# A nanobody against a Bacteroides gp53-like domain

The nanobody covers a surface of the Bacteroides gp53-like domain-containing protein where a phenylalanine and a tyrosine project from strands, bordered by loops of polar and aromatic residues.

Target sequence: SSLGTKAAQIKEQNLGQNGYRKYEDGLLIQWGYMSPNSMNSTTGEQNVFLSTSFYNDTYTVITTVISSHTLPIVKEIVKKYTSYFITKSIQYGTIAGESYGWFAIDKWKL

Starting nanobody: QVQLQESGGGLVQAGGSLRLSCAASGTTGKIILMGWYRQAPGKERELVASIASSRRADYADSVKGRFTISRDNAKNTVYLQMNSLKPEDTAVYYCAVVVLSGGENPEKYMYWGQGTQVTVSS

Structure prediction before any mutation:
Amino acid sequence: SSLGTKAAQIKEQNLGQNGYRKYEDGLLIQWGYMSPNSMNSTTGEQNVFLSTSFYNDTYTVITTVISSHTLPIVKEIVKKYTSYFITKSIQYGTIAGESYGWFAIDKWKL
Amino acid sequence: QVQLQESGGGLVQAGGSLRLSCAASGTTGKIILMGWYRQAPGKERELVASIASSRRADYADSVKGRFTISRDNAKNTVYLQMNSLKPEDTAVYYCAVVVLSGGENPEKYMYWGQGTQVTVSS
């Protein structure tokens, strides 16, 4: 099938657990997994470093948490840079560390 | 072990300039980000500037237009040119690098230098 010839061509990719896909038209999709190992235990903040940079800091990030606790944990996005973003872990005003996945999308070029 | 060798700090009068450098060695993975953070007494450590291997850079708003970060990928060295220094720039400046670990489930680890004092007198 030639269905792939009608989609934007892939410029480069790494499909590992902390990976990305760049398209020739400028689209960039990234994803990853974070353990709480580097989380600041006082603030709940954690740097999440991207595998490759977005064009600017306007990209969208979502996070997903799978928790064994009965109370939910939220990973708030508190700051974004072209090469990393900062999450904050919140559970009813306290700090709790859980692993999470994340997904980010925007452009690597205009 | 990752080792970071910082240099270039010191005392300077307001309006002056300093150039910090930091060489990284001992890595077992790829250095995907290099940068400078600073911590003034009683304050949290904050980003000053960071630069990816592509040379795309991020700056704190308070230093934009005055500080320039650059890197030499062949030497694994990052530089921070600090111009038009102000007393509020006084802090310990820490070099940092982010290394992508190897293995089946690679993670990104941040390593810190020992810090170098920058003091800007009025």

All structures and binding outcomes here are computed predictions, not laboratory measurements. Numbering runs sequentially along each chain, and residues belong to the nanobody unless marked as the target's. Each candidate is built from and compared with the baseline, the best design so far.

## CDR2, CDR3 and the target's loops

Asp58 in CDR2 rests against target Tyr81 and Thr82, hydrogen-bonding to the threonine's backbone and side chain, while Val98 in CDR3 contacts target Phe49. Is Asp58Ser+Val98Thr positive, negative or null for affinity?

Strongly negative, the prediction says. No reliable complex emerges. Serine may be too short to replace aspartate, or polar threonine may suit the aromatic ring poorly.

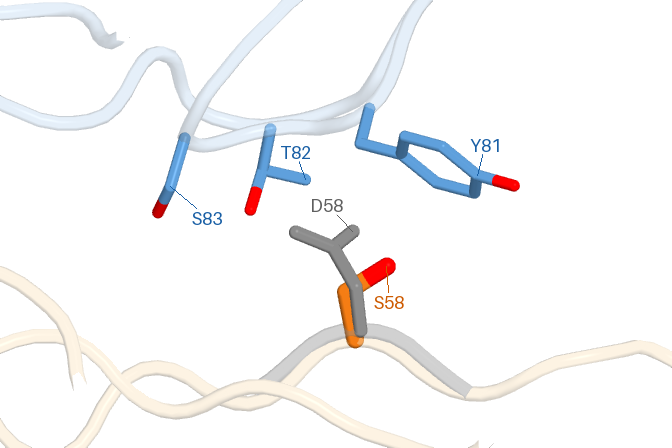
Asp58Ser is overlaid on the baseline pose, with the old side chain gray, the new one orange, and target Tyr81, Thr82 and Ser83 blue. Dashes in these pictures mark polar contacts in a single prediction; the text goes by what most predictions agree on, which may be fewer bonds.

In CDR3, the Pro106 backbone hydrogen-bonds to target Asn18, and Glu107 grazes target Tyr33. Is binding preserved with Pro106Asn+Glu107Gln?

Predicted binding is preserved and improved, making this the baseline. Asn106 hydrogen-bonds to target Asn14 and the target Asn18 backbone, Gln107 brushes target Gln17 and Asn18, and the Asn105 backbone gains a bond to target Asn18. Unlike proline, asparagine can donate hydrogen bonds, which may suit this polar patch, though either substitution could contribute.

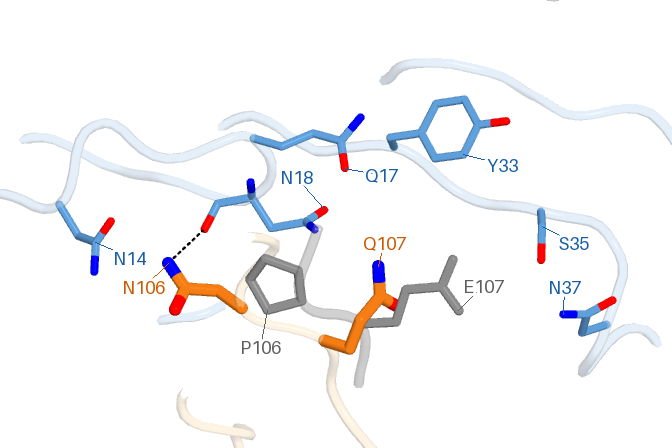
Pro106Asn+Glu107Gln appears with target Asn14, Gln17, Asn18 and Tyr33.

Asp58 holds target Tyr81 and Thr82, and Asn106 bridges target Asn14 and Asn18. Would Asp58Gln+Asn106Ser outcompete the baseline?

No, it is expected to lose badly. Its placement is uncertain, but changing the reach of two hydrogen-bonding side chains could disturb both patches.

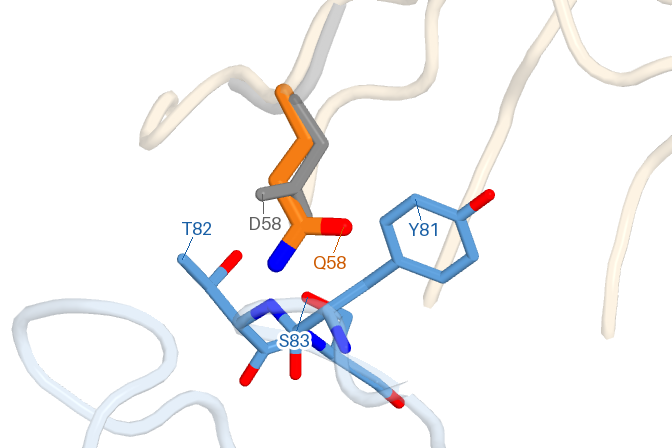
Asp58Gln is overlaid on the baseline pose beside target Tyr81, Thr82 and Ser83.

In CDR2, Ala52 skims target Ser53 and Ser83, and Ser54 skims target Ser53. Is Ala52Asn+Ser54Thr affinity-enhancing, affinity-reducing or affinity-neutral?

Affinity-reducing, as modelled. Asn52 hydrogen-bonds to target Ser53, but Thr54 makes no lasting contact, and Arg56 loses its packing against target Phe54 and its bond to the target Trp108 backbone. The added bulk may displace the arginine.

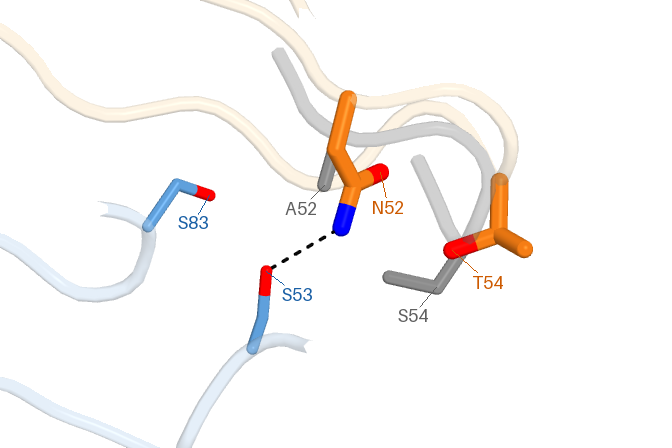
Ala52Asn+Ser54Thr appears with target Ser53 and Ser83.

Arg56 in CDR2 lies against target Ser53, Phe54, Tyr55 and Thr82 and bonds to the backbones of target Phe54, Tyr55 and Trp108. Val98 meets target Phe49. Does Arg56Gln+Val98Leu compromise binding?

Yes, predicted binding suffers severely. Gln56 keeps the bonds to target Phe54 and Tyr55 but packs only against the latter. Leu98 still meets target Phe49, while Ile32 gains packing with target Ser51 and Leu33 loses it with target Tyr84. Lost arginine reach or crowding by leucine could be responsible.

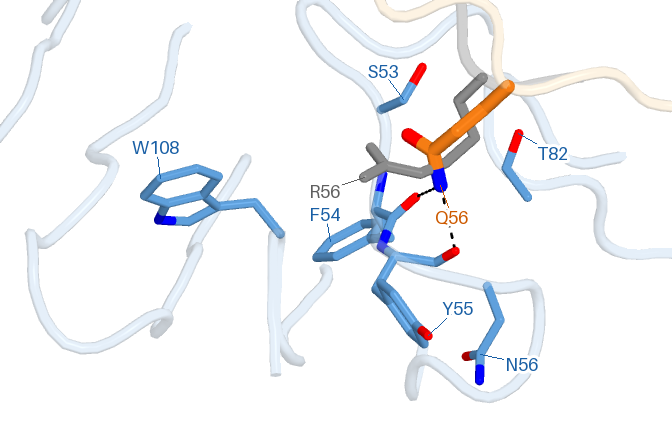
Arg56Gln appears with target Ser53, Phe54, Tyr55, Thr82 and Trp108.

Ser54 lightly touches target Ser53, and the Asn105 backbone bonds to target Asn18. How does Ser54Gly+Asn105Tyr rate for affinity: positive, negative or null?

About null in the prediction, so the baseline stays. Gly54 has no steady partner. Tyr105 keeps the backbone bond and leans on target Gln17, but Asn106 loses its bond to target Asn14, so gain and loss may cancel.

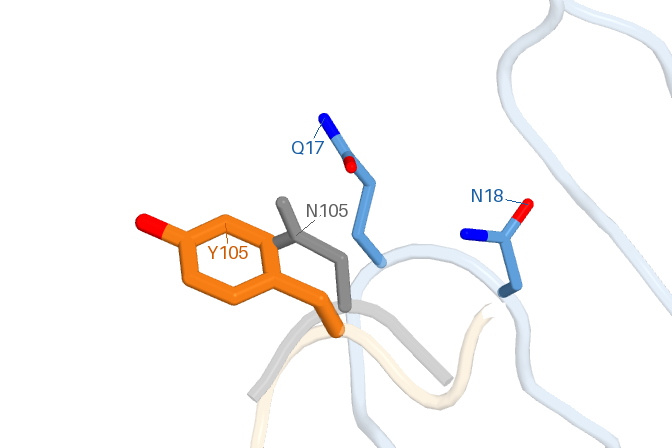
Asn105Tyr appears with target Gln17 and Asn18.

## The aromatic patch and its neighbours

Leu33 in CDR1 nestles against target Phe49, Ser83 and Tyr84, while Ala52 grazes target Ser53 and Ser83. Is binding preserved with Leu33Ile+Ala52Ile?

No, computed binding is greatly reduced, with no dependable pose. Isoleucine branches close to the backbone and may fit poorly at either site.

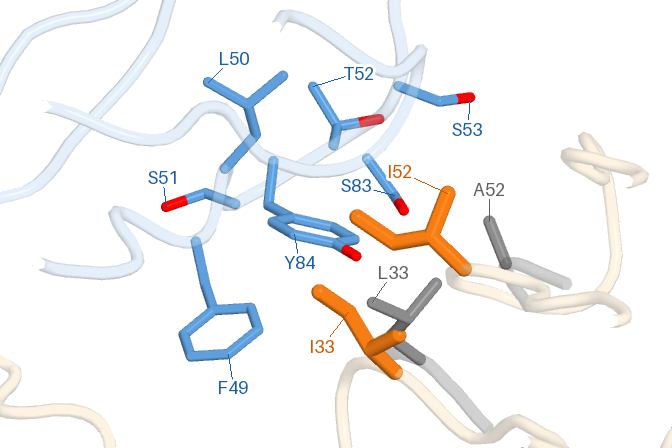
Leu33Ile+Ala52Ile appears with target Phe49, Ser53, Ser83 and Tyr84.

Asp58 bonds to target Thr82, and Glu104 in CDR3 just reaches target Gln17. Would Asp58Lys+Glu104Leu outcompete the baseline?

No, it is predicted to fall far behind, and its binding geometry is unresolved. Lysine reverses aspartate's charge and cannot accept hydrogen bonds with its charged tip, making it the likelier cause.

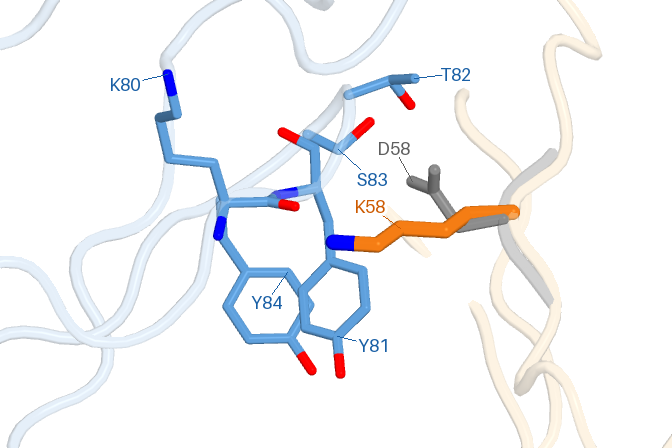
Asp58Lys is overlaid on the baseline pose beside target Lys80, Tyr81 and Thr82.

Ile32 in CDR1 brushes target Leu50 and Ser51, while Asp58 sits against target Tyr81 and Thr82. Does Ile32Leu+Asp58Gln enhance affinity, reduce it or leave it unchanged?

It sharply reduces predicted affinity. No trustworthy contacts can be read, but the longer, neutral glutamine may miss aspartate's bonding geometry.

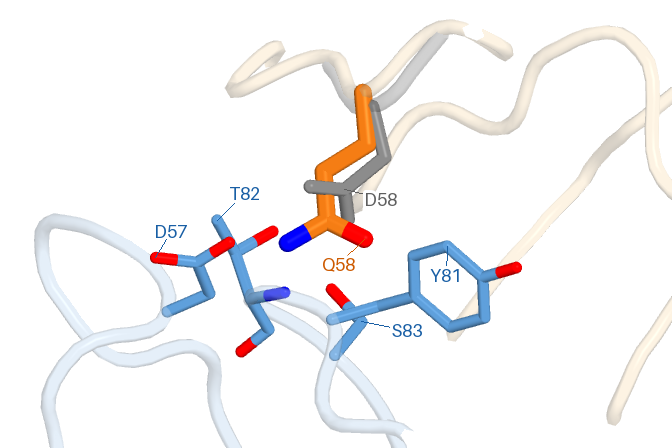
Asp58Gln is overlaid on the baseline pose beside target Asp57, Tyr81 and Thr82.

Ser53 in CDR2 has no stable target contact, whereas Asn106 bonds to target Asn14 and Asn18. Does Ser53Ile+Asn106Pro compromise binding?

Yes, modelled binding weakens. Ile53 finds no partner, and Pro106 only rests against target Asn14. Asn105 loses its bond to target Asn18, and Arg56 its packing with target Phe54. Proline plausibly undoes the polar network, though isoleucine may also disturb CDR2.

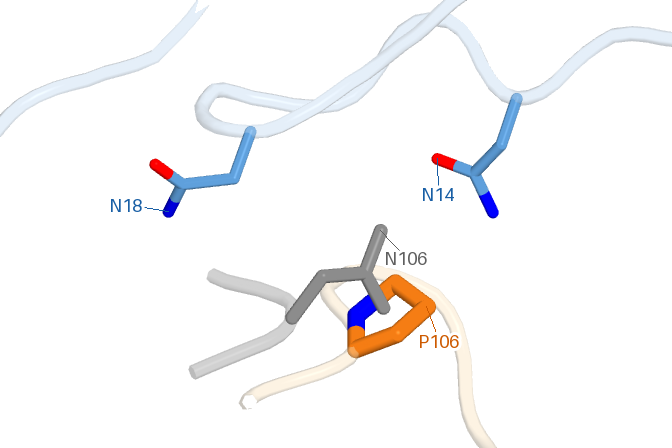
Asn106Pro appears with target Asn14 and Asn18.

Ser54 grazes target Ser53, and Val98 lies against target Phe49. Is Ser54Ile+Val98Asp positive, negative or null for affinity?

Strongly negative, by prediction, with no convincing complex. Burying a carboxylate against a phenyl ring is probably costly, although the isoleucine cannot be cleared.

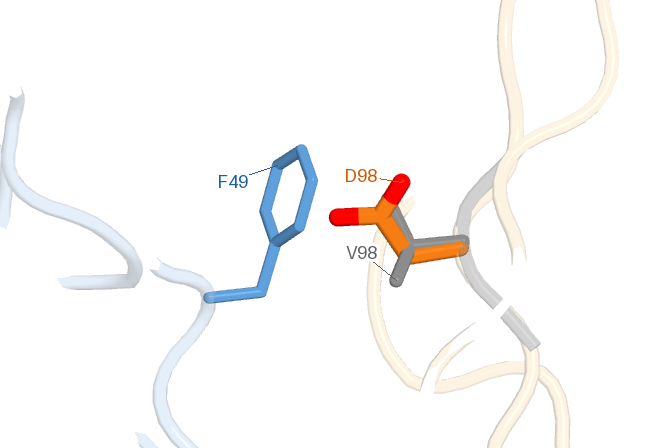
Val98Asp is overlaid on the baseline pose beside target Phe49.

## Around target Gln17, Phe49 and Ser51

In CDR3, Glu104 skims target Gln17, and Met110 contacts target Phe49. Is binding preserved with Glu104Tyr+Met110Leu?

Yes, and it is predicted to improve, so both substitutions join the baseline. Tyr104 lies against target Gly16 and Gln17, bonding backbone to backbone with the latter. Leu110 keeps contact with target Phe49, and Asn106 trades its bond to target Asn14 for one to target Ser51. The ring may settle CDR3 against the exposed backbone around the glycine, though leucine's share is unknown.

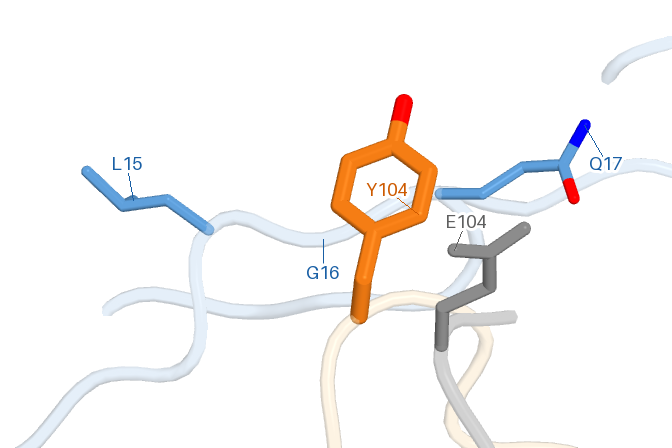
Glu104Tyr appears with target Leu15, Gly16 and Gln17.

Ala52 brushes target Ser53 and Ser83, and Ser54 now hydrogen-bonds to target Ser53. Which category fits Ala52Phe+Ser54Asn: affinity-enhancing, reducing or neutral?

Affinity-reducing, as computed. Phe52 presses against target Ser51, Thr52 and Ser53, and Asn54 retains the bond. However, packing is lost between Leu33 and target Ser83 and between Asn106 and target Asn18, as is Arg56's bond to target Tyr55. The ring may wedge other contacts apart.

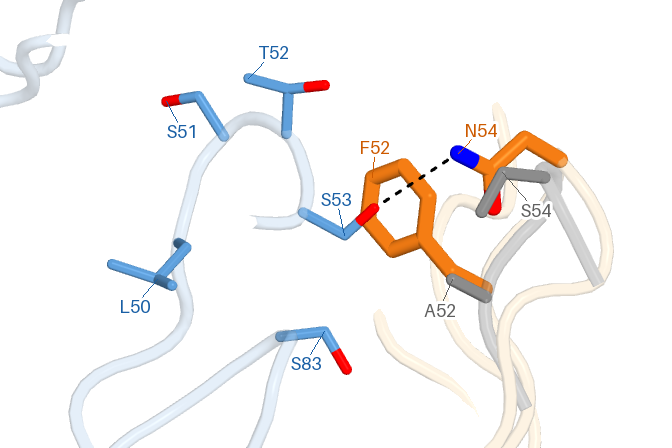
Ala52Phe+Ser54Asn appears with target Ser51, Thr52, Ser53 and Ser83.

Asn106 bonds to target Asn18 and Ser51, and Leu110 meets target Phe49. Would Asn106Pro+Leu110Met, restoring two starting residues, outcompete the baseline?

No, it is expected to lose by a wide margin. Met110 still meets target Phe49, but Pro106 offers only a backbone bond to target Asn18. Tyr104 loses its packing with target Gly16 and its bond to target Gln17, and Glu44 loses a bond to target Asn40. New bonds from Asn105 to target Gln17 and Asp58 to target Ser83 apparently cannot compensate. Proline probably reshapes the loop.

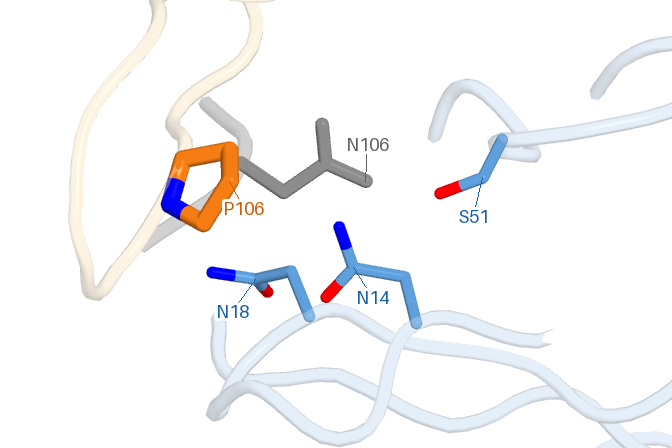
Asn106Pro appears with target Asn14, Asn18 and Ser51.

Asp58 engages target Tyr81 and Thr82, while Leu110 rests on target Phe49. Is Asp58Phe+Leu110Phe enhancing, reducing or neutral for affinity?

Heavily reducing, in the prediction, and no clear docking arrangement results. Phenylalanine cannot supply aspartate's hydrogen bonds, and either ring might crowd the interface.

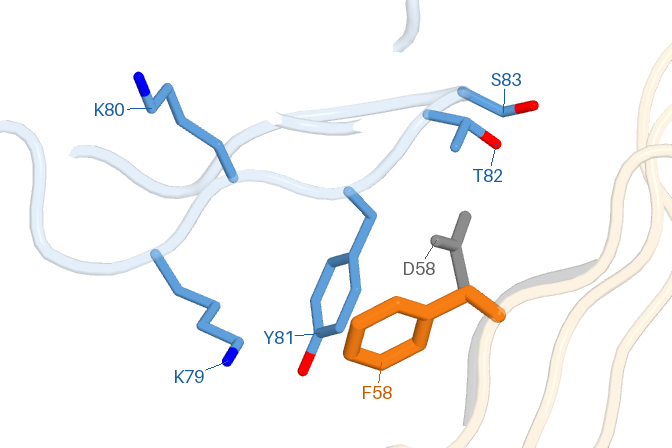
Asp58Phe is overlaid on the baseline pose beside target Lys80, Tyr81 and Thr82.

Lys108 in CDR3 lies along target Phe49 and Ser51, hydrogen-bonding to the serine, and Asp58 bonds to target Thr82. Does Asp58Phe+Lys108Ser compromise binding?

Yes, predicted binding drops steeply, leaving the pose in doubt. Serine lacks lysine's reach, but losing Asp58 might alone explain the result.

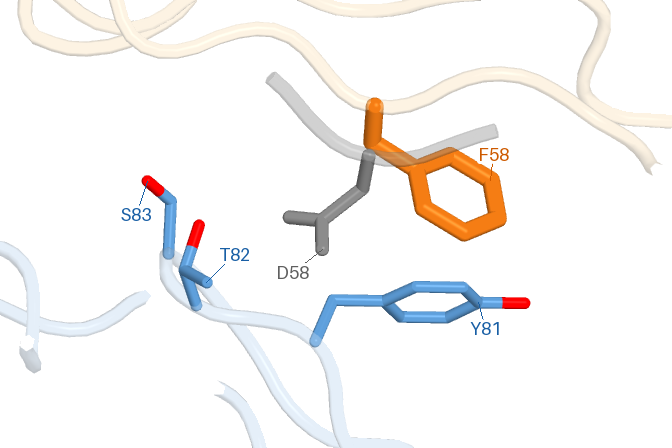
Asp58Phe appears with target Tyr81, Thr82 and Ser83.

## The rim and centre of the interface

Arg55 in CDR2 has no regular target partner, and Leu100 in CDR3 only grazes target Ser51. How does Arg55Gly+Leu100Ser rate for affinity: positive, negative or null?

Positive, the prediction says, and this candidate becomes the baseline. Neither new residue touches the target consistently, so the contacts do not explain the gain.

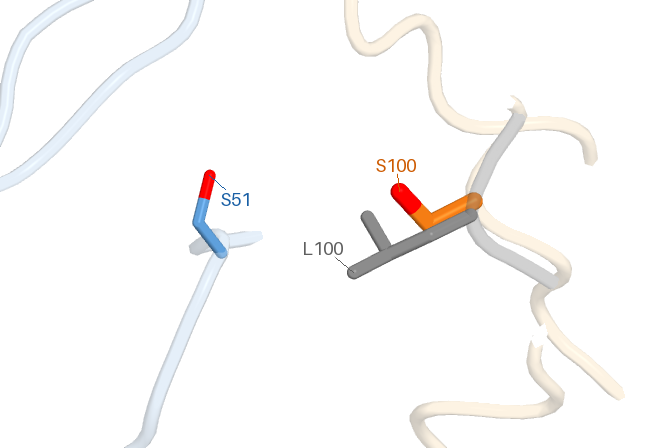
Leu100Ser appears with target Ser51.

Leu33 contacts target Phe49, Ser83 and Tyr84, and Tyr104 covers target Gly16 and Gln17. Is binding preserved with Leu33Ile+Tyr104Asp?

No, modelled binding is reduced. Ile33 keeps target Phe49 and Ser83 but misses target Tyr84, and Asp104 retains only the backbone bond to target Gln17. Gly103 loses a bond to target Asn14, while Asp58 gains one to target Ser83. Thinner packing at either site is a plausible cause.

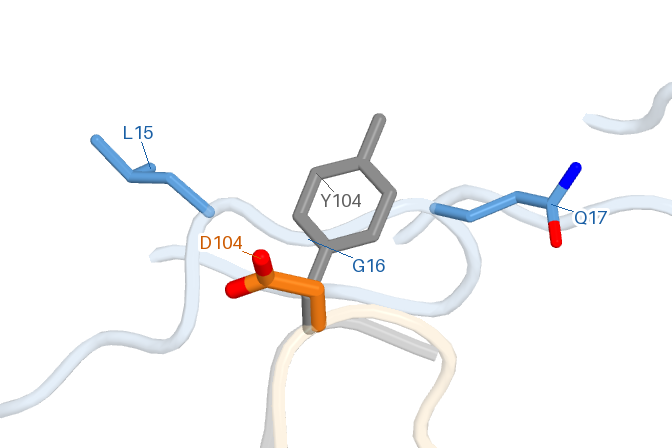
Tyr104Asp appears with target Leu15, Gly16 and Gln17.

Asp58 still holds target Tyr81 and Thr82, and Leu110 touches target Phe49. Would Asp58Gln+Leu110Trp outcompete the baseline?

No, it is predicted to lose heavily, without a credible pose. This matches the other Asp58 replacements, though tryptophan's bulk may add to the harm.

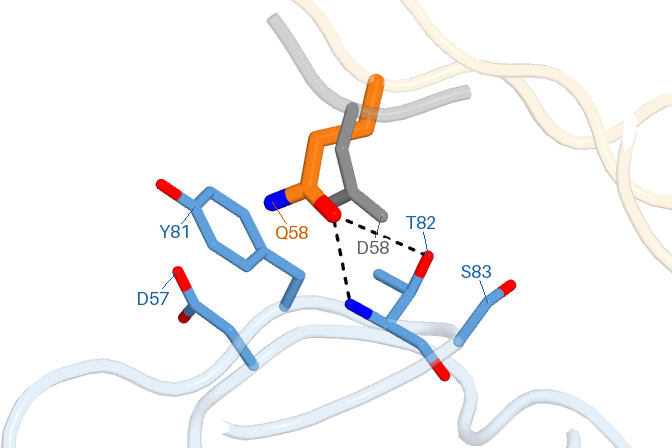
Asp58Gln appears with target Asp57, Tyr81, Thr82 and Ser83.

## The whole interface

The best design carries Arg55Gly+Leu100Ser+Glu104Tyr+Pro106Asn+Glu107Gln+Met110Leu. It is predicted to bind far better than the starting nanobody, with a confidently modelled interface.

Final nanobody: QVQLQESGGGLVQAGGSLRLSCAASGTTGKIILMGWYRQAPGKERELVASIASSGRADYADSVKGRFTISRDNAKNTVYLQMNSLKPEDTAVYYCAVVVSSGGYNNQKYLYWGQGTQVTVSS

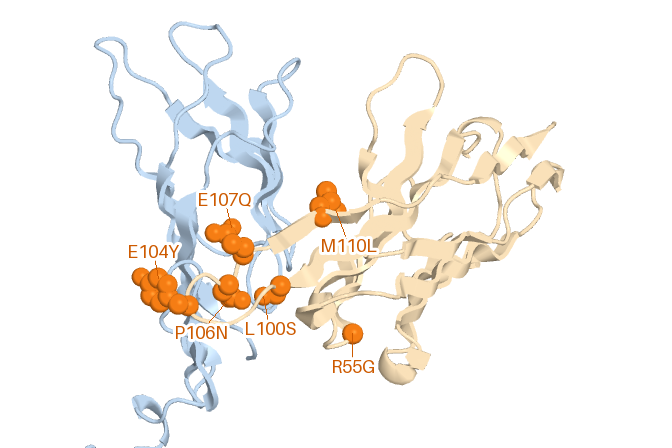
The final complex shows the target in pale blue and the nanobody in pale orange, with side chains that differ from the start as orange spheres.

The predictions favor moderately sized hydrophobic side chains around target Phe49 and Tyr84. Leu33, Val98, Leu110 and the long side chain of Lys108 surround the phenylalanine, while framework Leu47 packs against the tyrosine and Tyr37 hydrogen-bonds to it.

In CDR2, they favor a short hydrogen-bond acceptor, Asp58, at target Thr82, and a long donor, Arg56, along the backbone of target Phe54 and Tyr55. Every candidate lacking Asp58 fares far worse, although each carries a second substitution. In CDR3, they favor aromatic Tyr104 against target Gly16 and Gln17, and polar Asn106 between target Asn18 and Ser51. Small residues at nanobody positions 55 and 100 are favored as a pair, for unclear reasons.

The predictions argue against replacing Asp58 or Arg56, enlarging Ala52, or giving the nanobody isoleucine at 33, a polar residue at 98 or proline at 106. Because substitutions come in pairs, each of these preferences remains an inference.